The target is an antibiotic biosynthesis monooxygenase from Chloroflexota. The site considered here spans a helical stretch, the loop after it and the start of a strand.

Target sequence: MYIVVVHSHIQPEHVERFREVTVENAEASRREAGCVRFDVIQQADDPTRFTFIEMFKSKEDGARHLETSHFTKWLEEAVPLMTEPRTRVIYQDVSLT

The binder is an antibody Fv that starts as: VH: EVQLVQSGAEVKKPGSSVKVSCKASGGVSPNLQVSWVRQAPGQGLEWMGVIRLSDGKTNYAQKFQGRVTITADESTSTAYMELSSLRSEDTAVYYCARFILFSYALDSWGQGTLVTVSS VL: NFMLTQPHSVSESPGKTVTISCTRSSGSIRRTWVQWYQQRPGSAPTTVIYENSERPSGVPDRFSGSIDSSSNSASLTISGLKTEDEADYYCQSYIFNKFVNVFGGGTKLTVL

Predicted starting complex, target first:
Amino acid sequence: MYIVVVHSHIQPEHVERFREVTVENAEASRREAGCVRFDVIQQADDPTRFTFIEMFKSKEDGARHLETSHFTKWLEEAVPLMTEPRTRVIYQDVSLT
Amino acid sequence: EVQLVQSGAEVKKPGSSVKVSCKASGGVSPNLQVSWVRQAPGQGLEWMGVIRLSDGKTNYAQKFQGRVTITADESTSTAYMELSSLRSEDTAVYYCARFILFSYALDSWGQGTLVTVSS
Amino acid sequence: NFMLTQPHSVSESPGKTVTISCTRSSGSIRRTWVQWYQQRPGSAPTTVIYENSERPSGVPDRFSGSIDSSSNSASLTISGLKTEDEADYYCQSYIFNKFVNVFGGGTKLTVL
């Protein structure tokens, strides 16, 4: 299992647009054969902060995700809405549902 | 991986223009972007601009705005860089490289094209 | 716009460790990523570090990158120096959310 946790901080005036483009990417990503999970959550007490929980069957499937048209579109539309580069950290599973 | 192969060396007179090609092969994707970087003799690397091959969208370094034109032919996976009103200080090796939107990094560099501007 | 300042040259003996600095003149180094490129004489550059500290496939783990927010700088560290590491090294960064890319002036590494 290849697990990626992403944190993004969004310019306040762009939060709605970021949600729209990110939901579109998440939905397309879940249709990838190698994608097990692609969750998007927003910090409850700070709406400018988002976390993605991405799970792929393999590292190779994670690399394939980066080559998709929906991810490329997300990069073009979502990255300009951020205040700073998003963080990406790789995790190992300890206990998953 | 993507391989980038550039056109051959050129000798030009001041006031003319030059057009360098950069053909991509292997792992070419619809979202390919190509950046151009030059290096004068004994000098450092200087970023010139970038193009997305799928729609021809460009961004240019301010220094080259008005003199550089970057174009693409998606059907042949080829990017072009044209520099006009050449001067002797435009003598340089011109590189293309794959631009990675994810990181703004360059990878998969072409072999370089020497352009010599002399009277 | 901004500048990236590197030392003009550094030298060190085989087997030792060298660090090449890259200082950003304005805007926080932390808000962008820094890349590092190696260029041997007569050759095209190759990427040795991207996203501050990541290595492309085929780049040895003796190459490492880091950033320091307090000095607003990035560093390329090469341990276990080999004669084949003798090259020019360039850092590169950008203005966040804009297509403004900048290279450092370059550092000539001599391995004595």

Binder residues carry H: or L: for the heavy or light chain and are numbered sequentially along each, while target residues have no prefix. All structures and outcomes are computed, and none is confirmed by experiment. Each step mutates the template, meaning the best design so far.

H:Phe102, in CDR-H3, rests against Phe71, Leu75, Arg86 and Arg88. What does H:F102H do to predicted affinity? It has no discernible effect, so the template stays. Histidine contacts Leu66 and Phe71, which suggests that a smaller, more polar ring can also serve here.

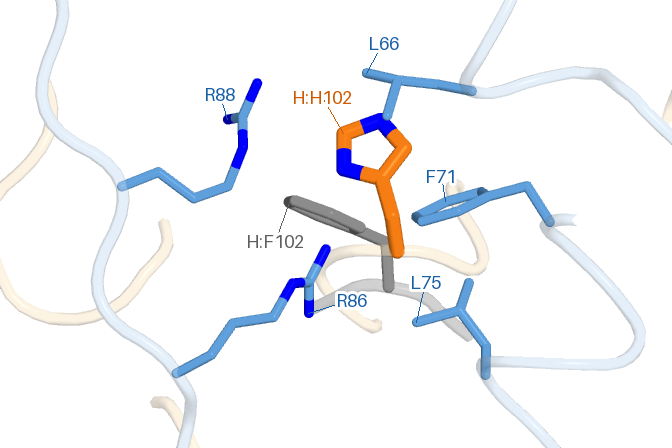
H:F102H beside Leu66, Phe71, Leu75, Arg86 and Arg88, with the old side chain gray, the new one orange and target residues blue. Here and below, any dashes link polar atoms that lie close in one sampled model; the description keeps to bonds found in a majority of the models.

L:Phe96, in CDR-L3, lies against Met82, Glu84 and Pro85. Will the target be bound less tightly after L:F96N? No, it is predicted to be bound more tightly, and this variant becomes the template. Asparagine sits against Pro80, while L:Arg30 gains a salt bridge to Glu84 and L:Phe99 reaches Glu76. Removing the bulky ring may let the binder settle more comfortably.

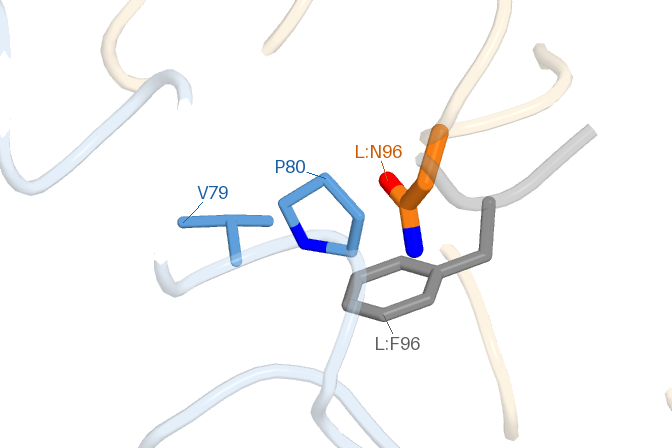
L:F96N near Val79 and Pro80, with the old binder laid onto the new pose.

The framework residue L:Trp33 leans on Pro85. Is it true or false that L:W33L would favor binding? False: it is predicted to disfavor binding strongly, and tryptophan stays. The variant has no reliably modelled placement on the target. Aromatic faces pack well against proline rings, and leucine probably cannot replace that broad surface.

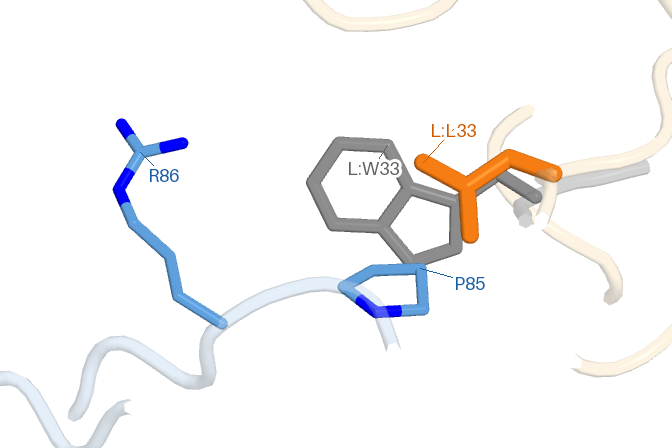
L:W33L near Pro85 and Arg86.

L:Arg30, in CDR-L1, forms a salt bridge with Glu84. Would L:R30K help or hurt the interaction? Neither, really, according to the prediction, so the template is unchanged. Lysine only grazes Glu84 and Pro85, and H:Phe102 loses touch with Leu66. This salt bridge seems to contribute little, at least while a positive charge remains nearby.

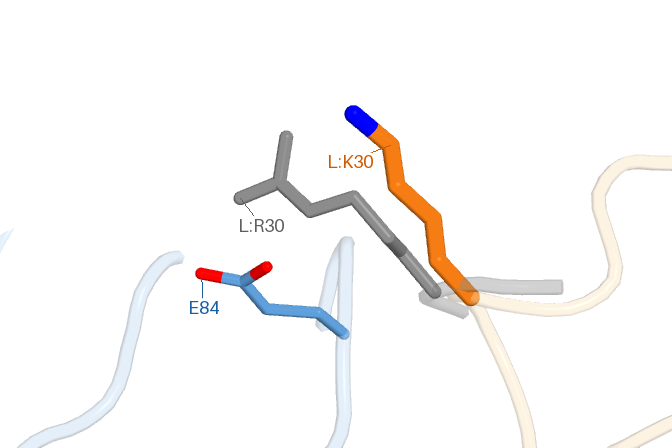
L:R30K beside Glu84.

H:Arg52, in CDR-H2, pairs with Glu76 in a salt bridge. How does H:R52Y affect affinity? Predicted affinity falls sharply, and arginine is kept. No dependable pose emerges for the variant. Tyrosine cannot balance the glutamate's negative charge, a likely reason for the loss.

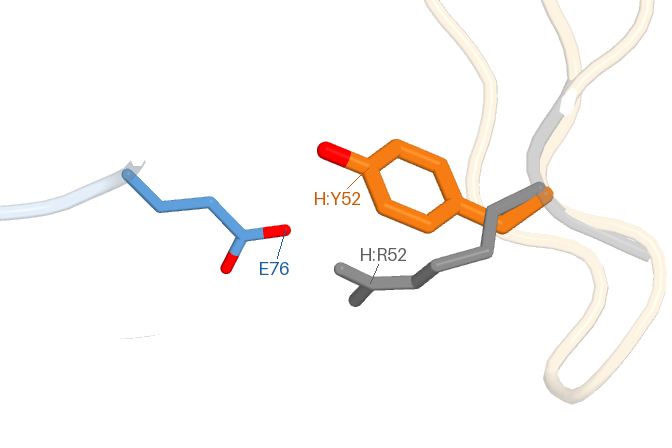
H:R52Y beside Glu76, with the variant laid onto the earlier design's pose.

L:Asn96 touches Pro80. Will the target be held less tightly after L:N96V? No, the prediction is for tighter binding, and valine joins the template. It touches both Val79 and Pro80, while H:Tyr104 also reaches Val79 and L:Arg31 hydrogen-bonds to the Thr83 backbone. With valine ahead of asparagine, and asparagine ahead of phenylalanine, this position appears to want a compact side chain, preferably nonpolar.

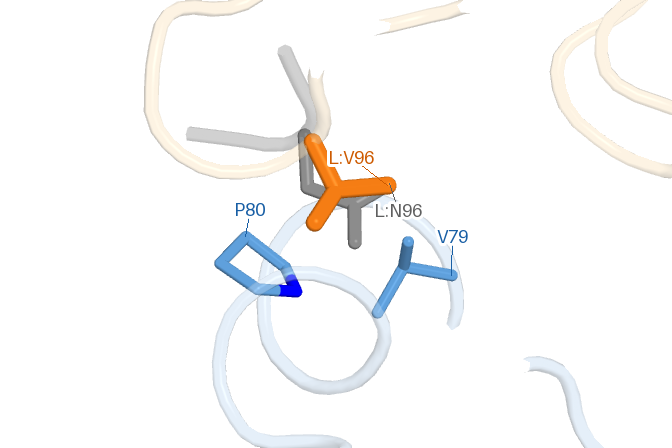
L:N96V beside Val79 and Pro80.

H:Tyr104, in CDR-H3, contacts Val79 and Pro85. Is it true that H:Y104K would favor binding? No, computed binding is far weaker, so the mutation is dropped. The pose is too uncertain to interpret. Lost ring packing may contribute, as may a positive charge placed near Arg86.

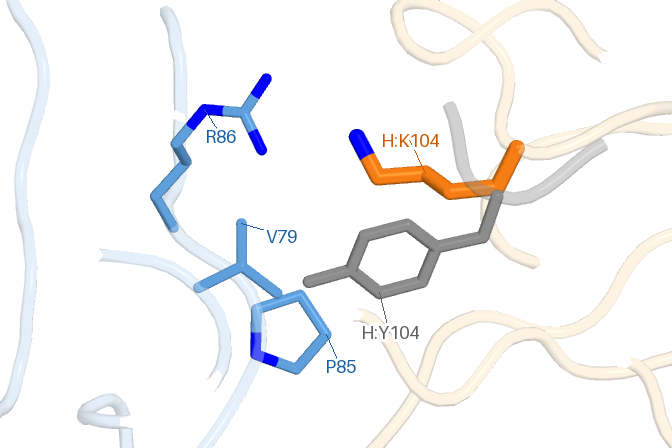
H:Y104K near Val79, Pro85 and Arg86, with the variant laid onto the earlier design's pose.

H:Arg52 pairs with Glu76, and L:Arg31 bonds to the Thr83 backbone. H:Phe102 nestles among Leu66, Phe71, Leu75, Arg86 and Arg88, its backbone hydrogen-bonded to Arg86. Would H:R52G, H:F102N and L:R31K together help or hurt? They are predicted to hurt badly, and none is kept.

H:Gly52 makes no lasting contact, while H:Asn102 still touches Phe71 and Leu75 and bonds to Arg86. L:Lys31 takes over the Glu84 salt bridge from L:Arg30. Losing the charge pair at Glu76 is a plausible cause, though this step cannot separate the mutations.

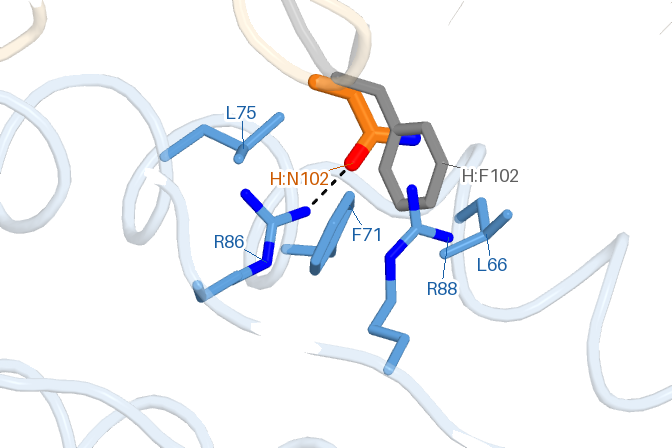
H:F102N among Leu66, Phe71, Leu75, Arg86 and Arg88.

H:Ser29, in CDR-H1, has no consistent contact with the target. What effect does H:S29P have on affinity? Predicted affinity increases, and proline enters the template. It makes no regular contact either, so contacts do not explain the gain. Proline restricts backbone motion and might hold the loop in a useful shape.

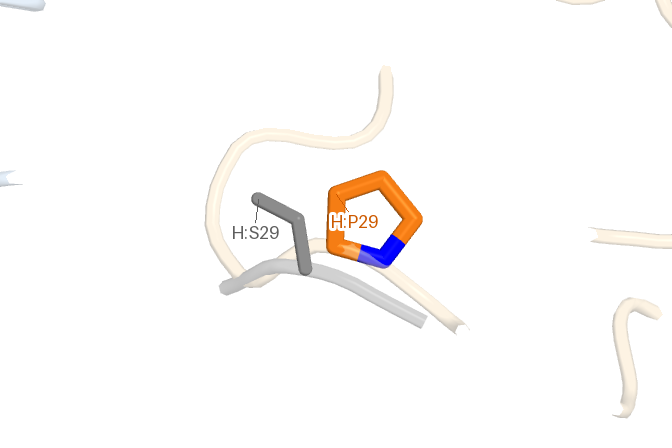
H:S29P, with no target residue close enough to be drawn.

H:Phe102 contacts Leu66, Phe71, Leu75 and Arg88, H:Tyr104 covers Val79 and Pro85, and L:Arg30 pairs with Glu84. Will the target be bound less tightly after H:F102H, H:Y104E and L:R30K? No, modelled binding is tighter, and all three are carried forward.

H:His102 retains Leu66, Phe71, Leu75 and the backbone hydrogen bond to Arg86. H:Glu104 only brushes Val79, and L:Lys30 skims Glu84 and Pro85. Elsewhere, H:Pro30 and H:Asn31 settle against Glu67. The histidine and lysine were each neutral on earlier templates, which hints that glutamate's negative charge suits this spot, but the gain belongs to the combination.

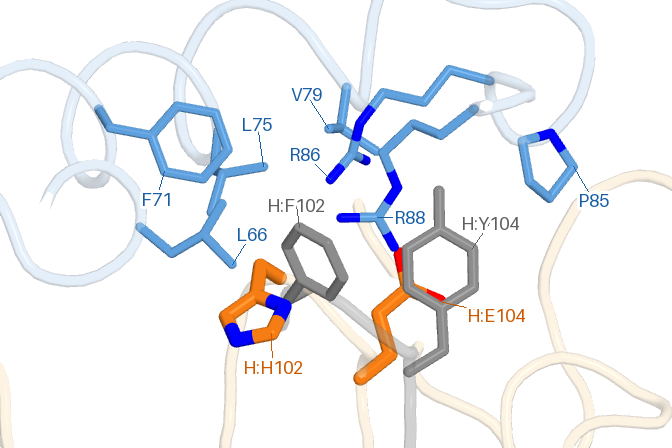
H:F102H and H:Y104E with Leu66, Phe71, Leu75, Val79, Pro85, Arg86 and Arg88.

L:Trp33 still rests on Pro85. Is it true or false that L:W33D would favor binding? False: binding is expected to suffer greatly, so the template stands. As with leucine, no trustworthy pose results. Since both nonpolar and charged replacements fare poorly, the large flat ring is probably what matters.

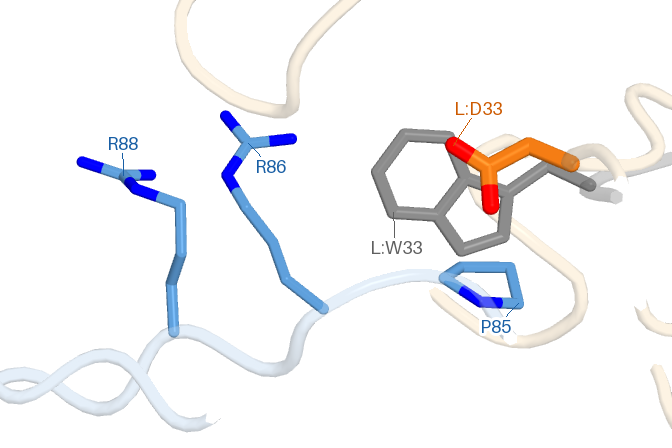
L:W33D near Pro85, Arg86 and Arg88.

H:Pro30 touches Glu67, H:Arg52 pairs with Glu76, and L:Lys30 grazes Glu84 and Pro85. Would H:P30L, H:R52G and L:K30Y help or hurt the interaction? They hurt it severely in the prediction and are discarded.

H:Leu30 bonds to Glu67 through its backbone, H:Gly52 loses contact, and L:Tyr30 only skims Thr83, Glu84 and Pro85. L:Arg31 also loses its hydrogen bonds to the Pro80 and Met82 backbones. No single mutation can be blamed, but every variant lacking H:Arg52 has fared far worse.

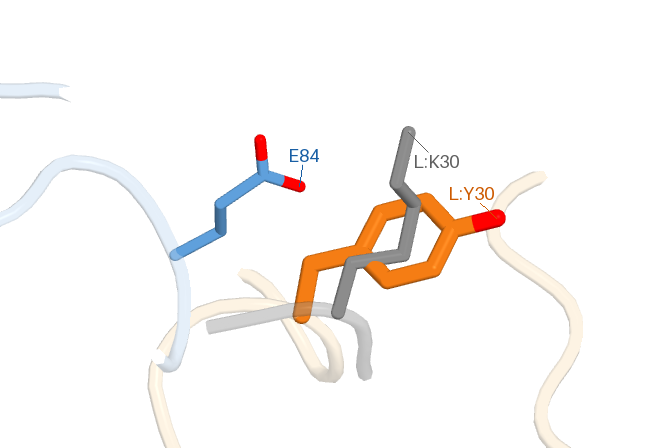
L:K30Y beside Glu84.

H:Gln33, in CDR-H1, makes no persistent contact with the target. How does H:Q33Y change affinity? Computed affinity drops steeply, and glutamine stays. Tyrosine meets Thr72 and hydrogen-bonds to Glu76, while H:Asn31 trades Leu66 and Glu67 for Thr72. The larger side chain may displace the loop, at a cost that the added contacts do not repay.

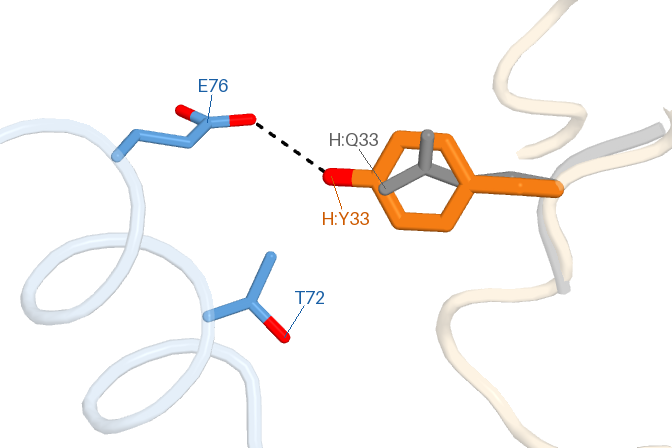
H:Q33Y beside Thr72 and Glu76.

H:Arg98, in CDR-H3, only just reaches Glu67. Will the target be held less tightly after H:R98H? Yes, far less tightly by prediction, so arginine remains. Histidine finds no stable partner on the target. Some hydrogen bonds appear elsewhere, but H:His102 loses its bond to Arg86, L:Val96 leaves Val79, and L:Phe99 leaves Glu76. Arginine may therefore support the loop's shape or the binder's orientation.

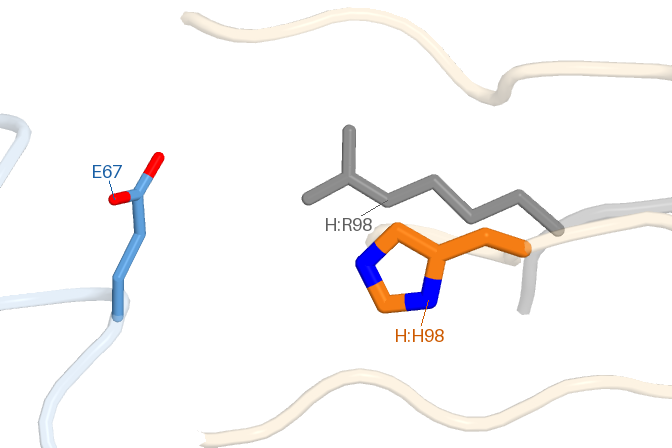
H:R98H near Glu67.

L:Phe99, in CDR-L3, lies against Glu76. Is it true that L:F99Y would favor binding? No, predicted binding is about the same, and phenylalanine is retained. Tyrosine keeps the packing and adds a hydrogen bond to the Glu76 backbone, which perhaps only repays the cost of taking its hydroxyl out of water.

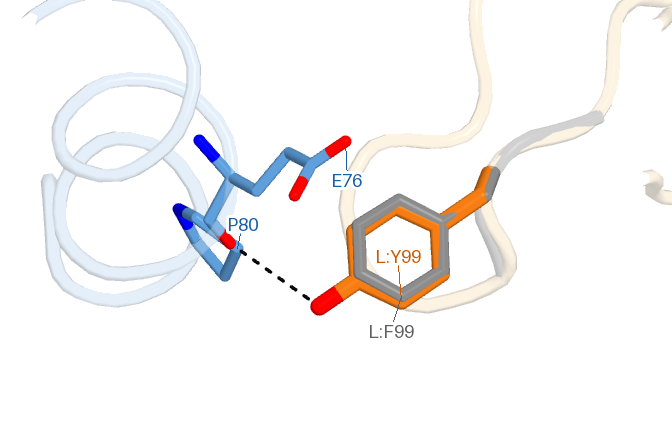
L:F99Y near Glu76 and Pro80.

The best design overall carries H:S29P, H:F102H, H:Y104E, L:R30K and L:F96V. It is predicted to bind far better than the starting design, and its interface is modelled with confidence.

Its sequence is: VH: EVQLVQSGAEVKKPGSSVKVSCKASGGVPPNLQVSWVRQAPGQGLEWMGVIRLSDGKTNYAQKFQGRVTITADESTSTAYMELSSLRSEDTAVYYCARFILHSEALDSWGQGTLVTVSS VL: NFMLTQPHSVSESPGKTVTISCTRSSGSIKRTWVQWYQQRPGSAPTTVIYENSERPSGVPDRFSGSIDSSSNSASLTISGLKTEDEADYYCQSYIVNKFVNVFGGGTKLTVL

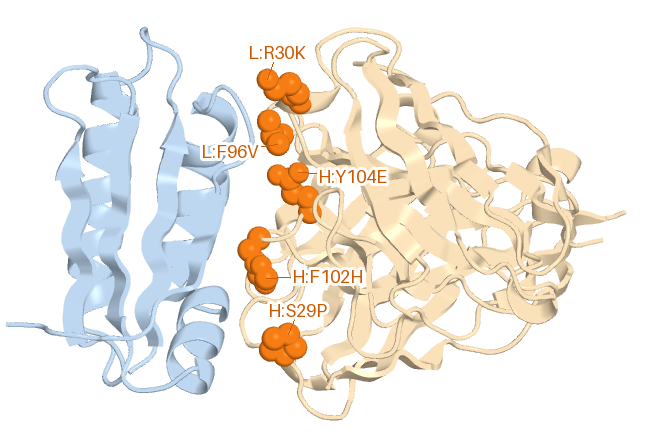
The whole final complex, with the target pale blue, the binder pale orange and side chains that differ from the start as orange spheres.

Against this target, the predictions favor a binder that meets Glu76 with positive charge, supplied by H:Arg52 and joined in the final model by H:Lys57. They favor the broad ring of L:Trp33 over Pro85, a compact nonpolar residue at L:96 beside Val79, and either histidine or phenylalanine at H:102 against Leu66, Phe71 and Leu75. Around these, L:Arg31 bonds to the target loop's backbone and L:Glu51 pairs with Arg88, though neither is tested alone.

Near Glu67, the predictions prefer proline at H:29 and arginine at H:98. They allow arginine or lysine at L:30, phenylalanine or tyrosine at L:99, and glutamate at H:104 in the combination tried. They argue against lysine at H:104, tyrosine at H:33, and giving up H:Arg52, H:Arg98 or L:Trp33.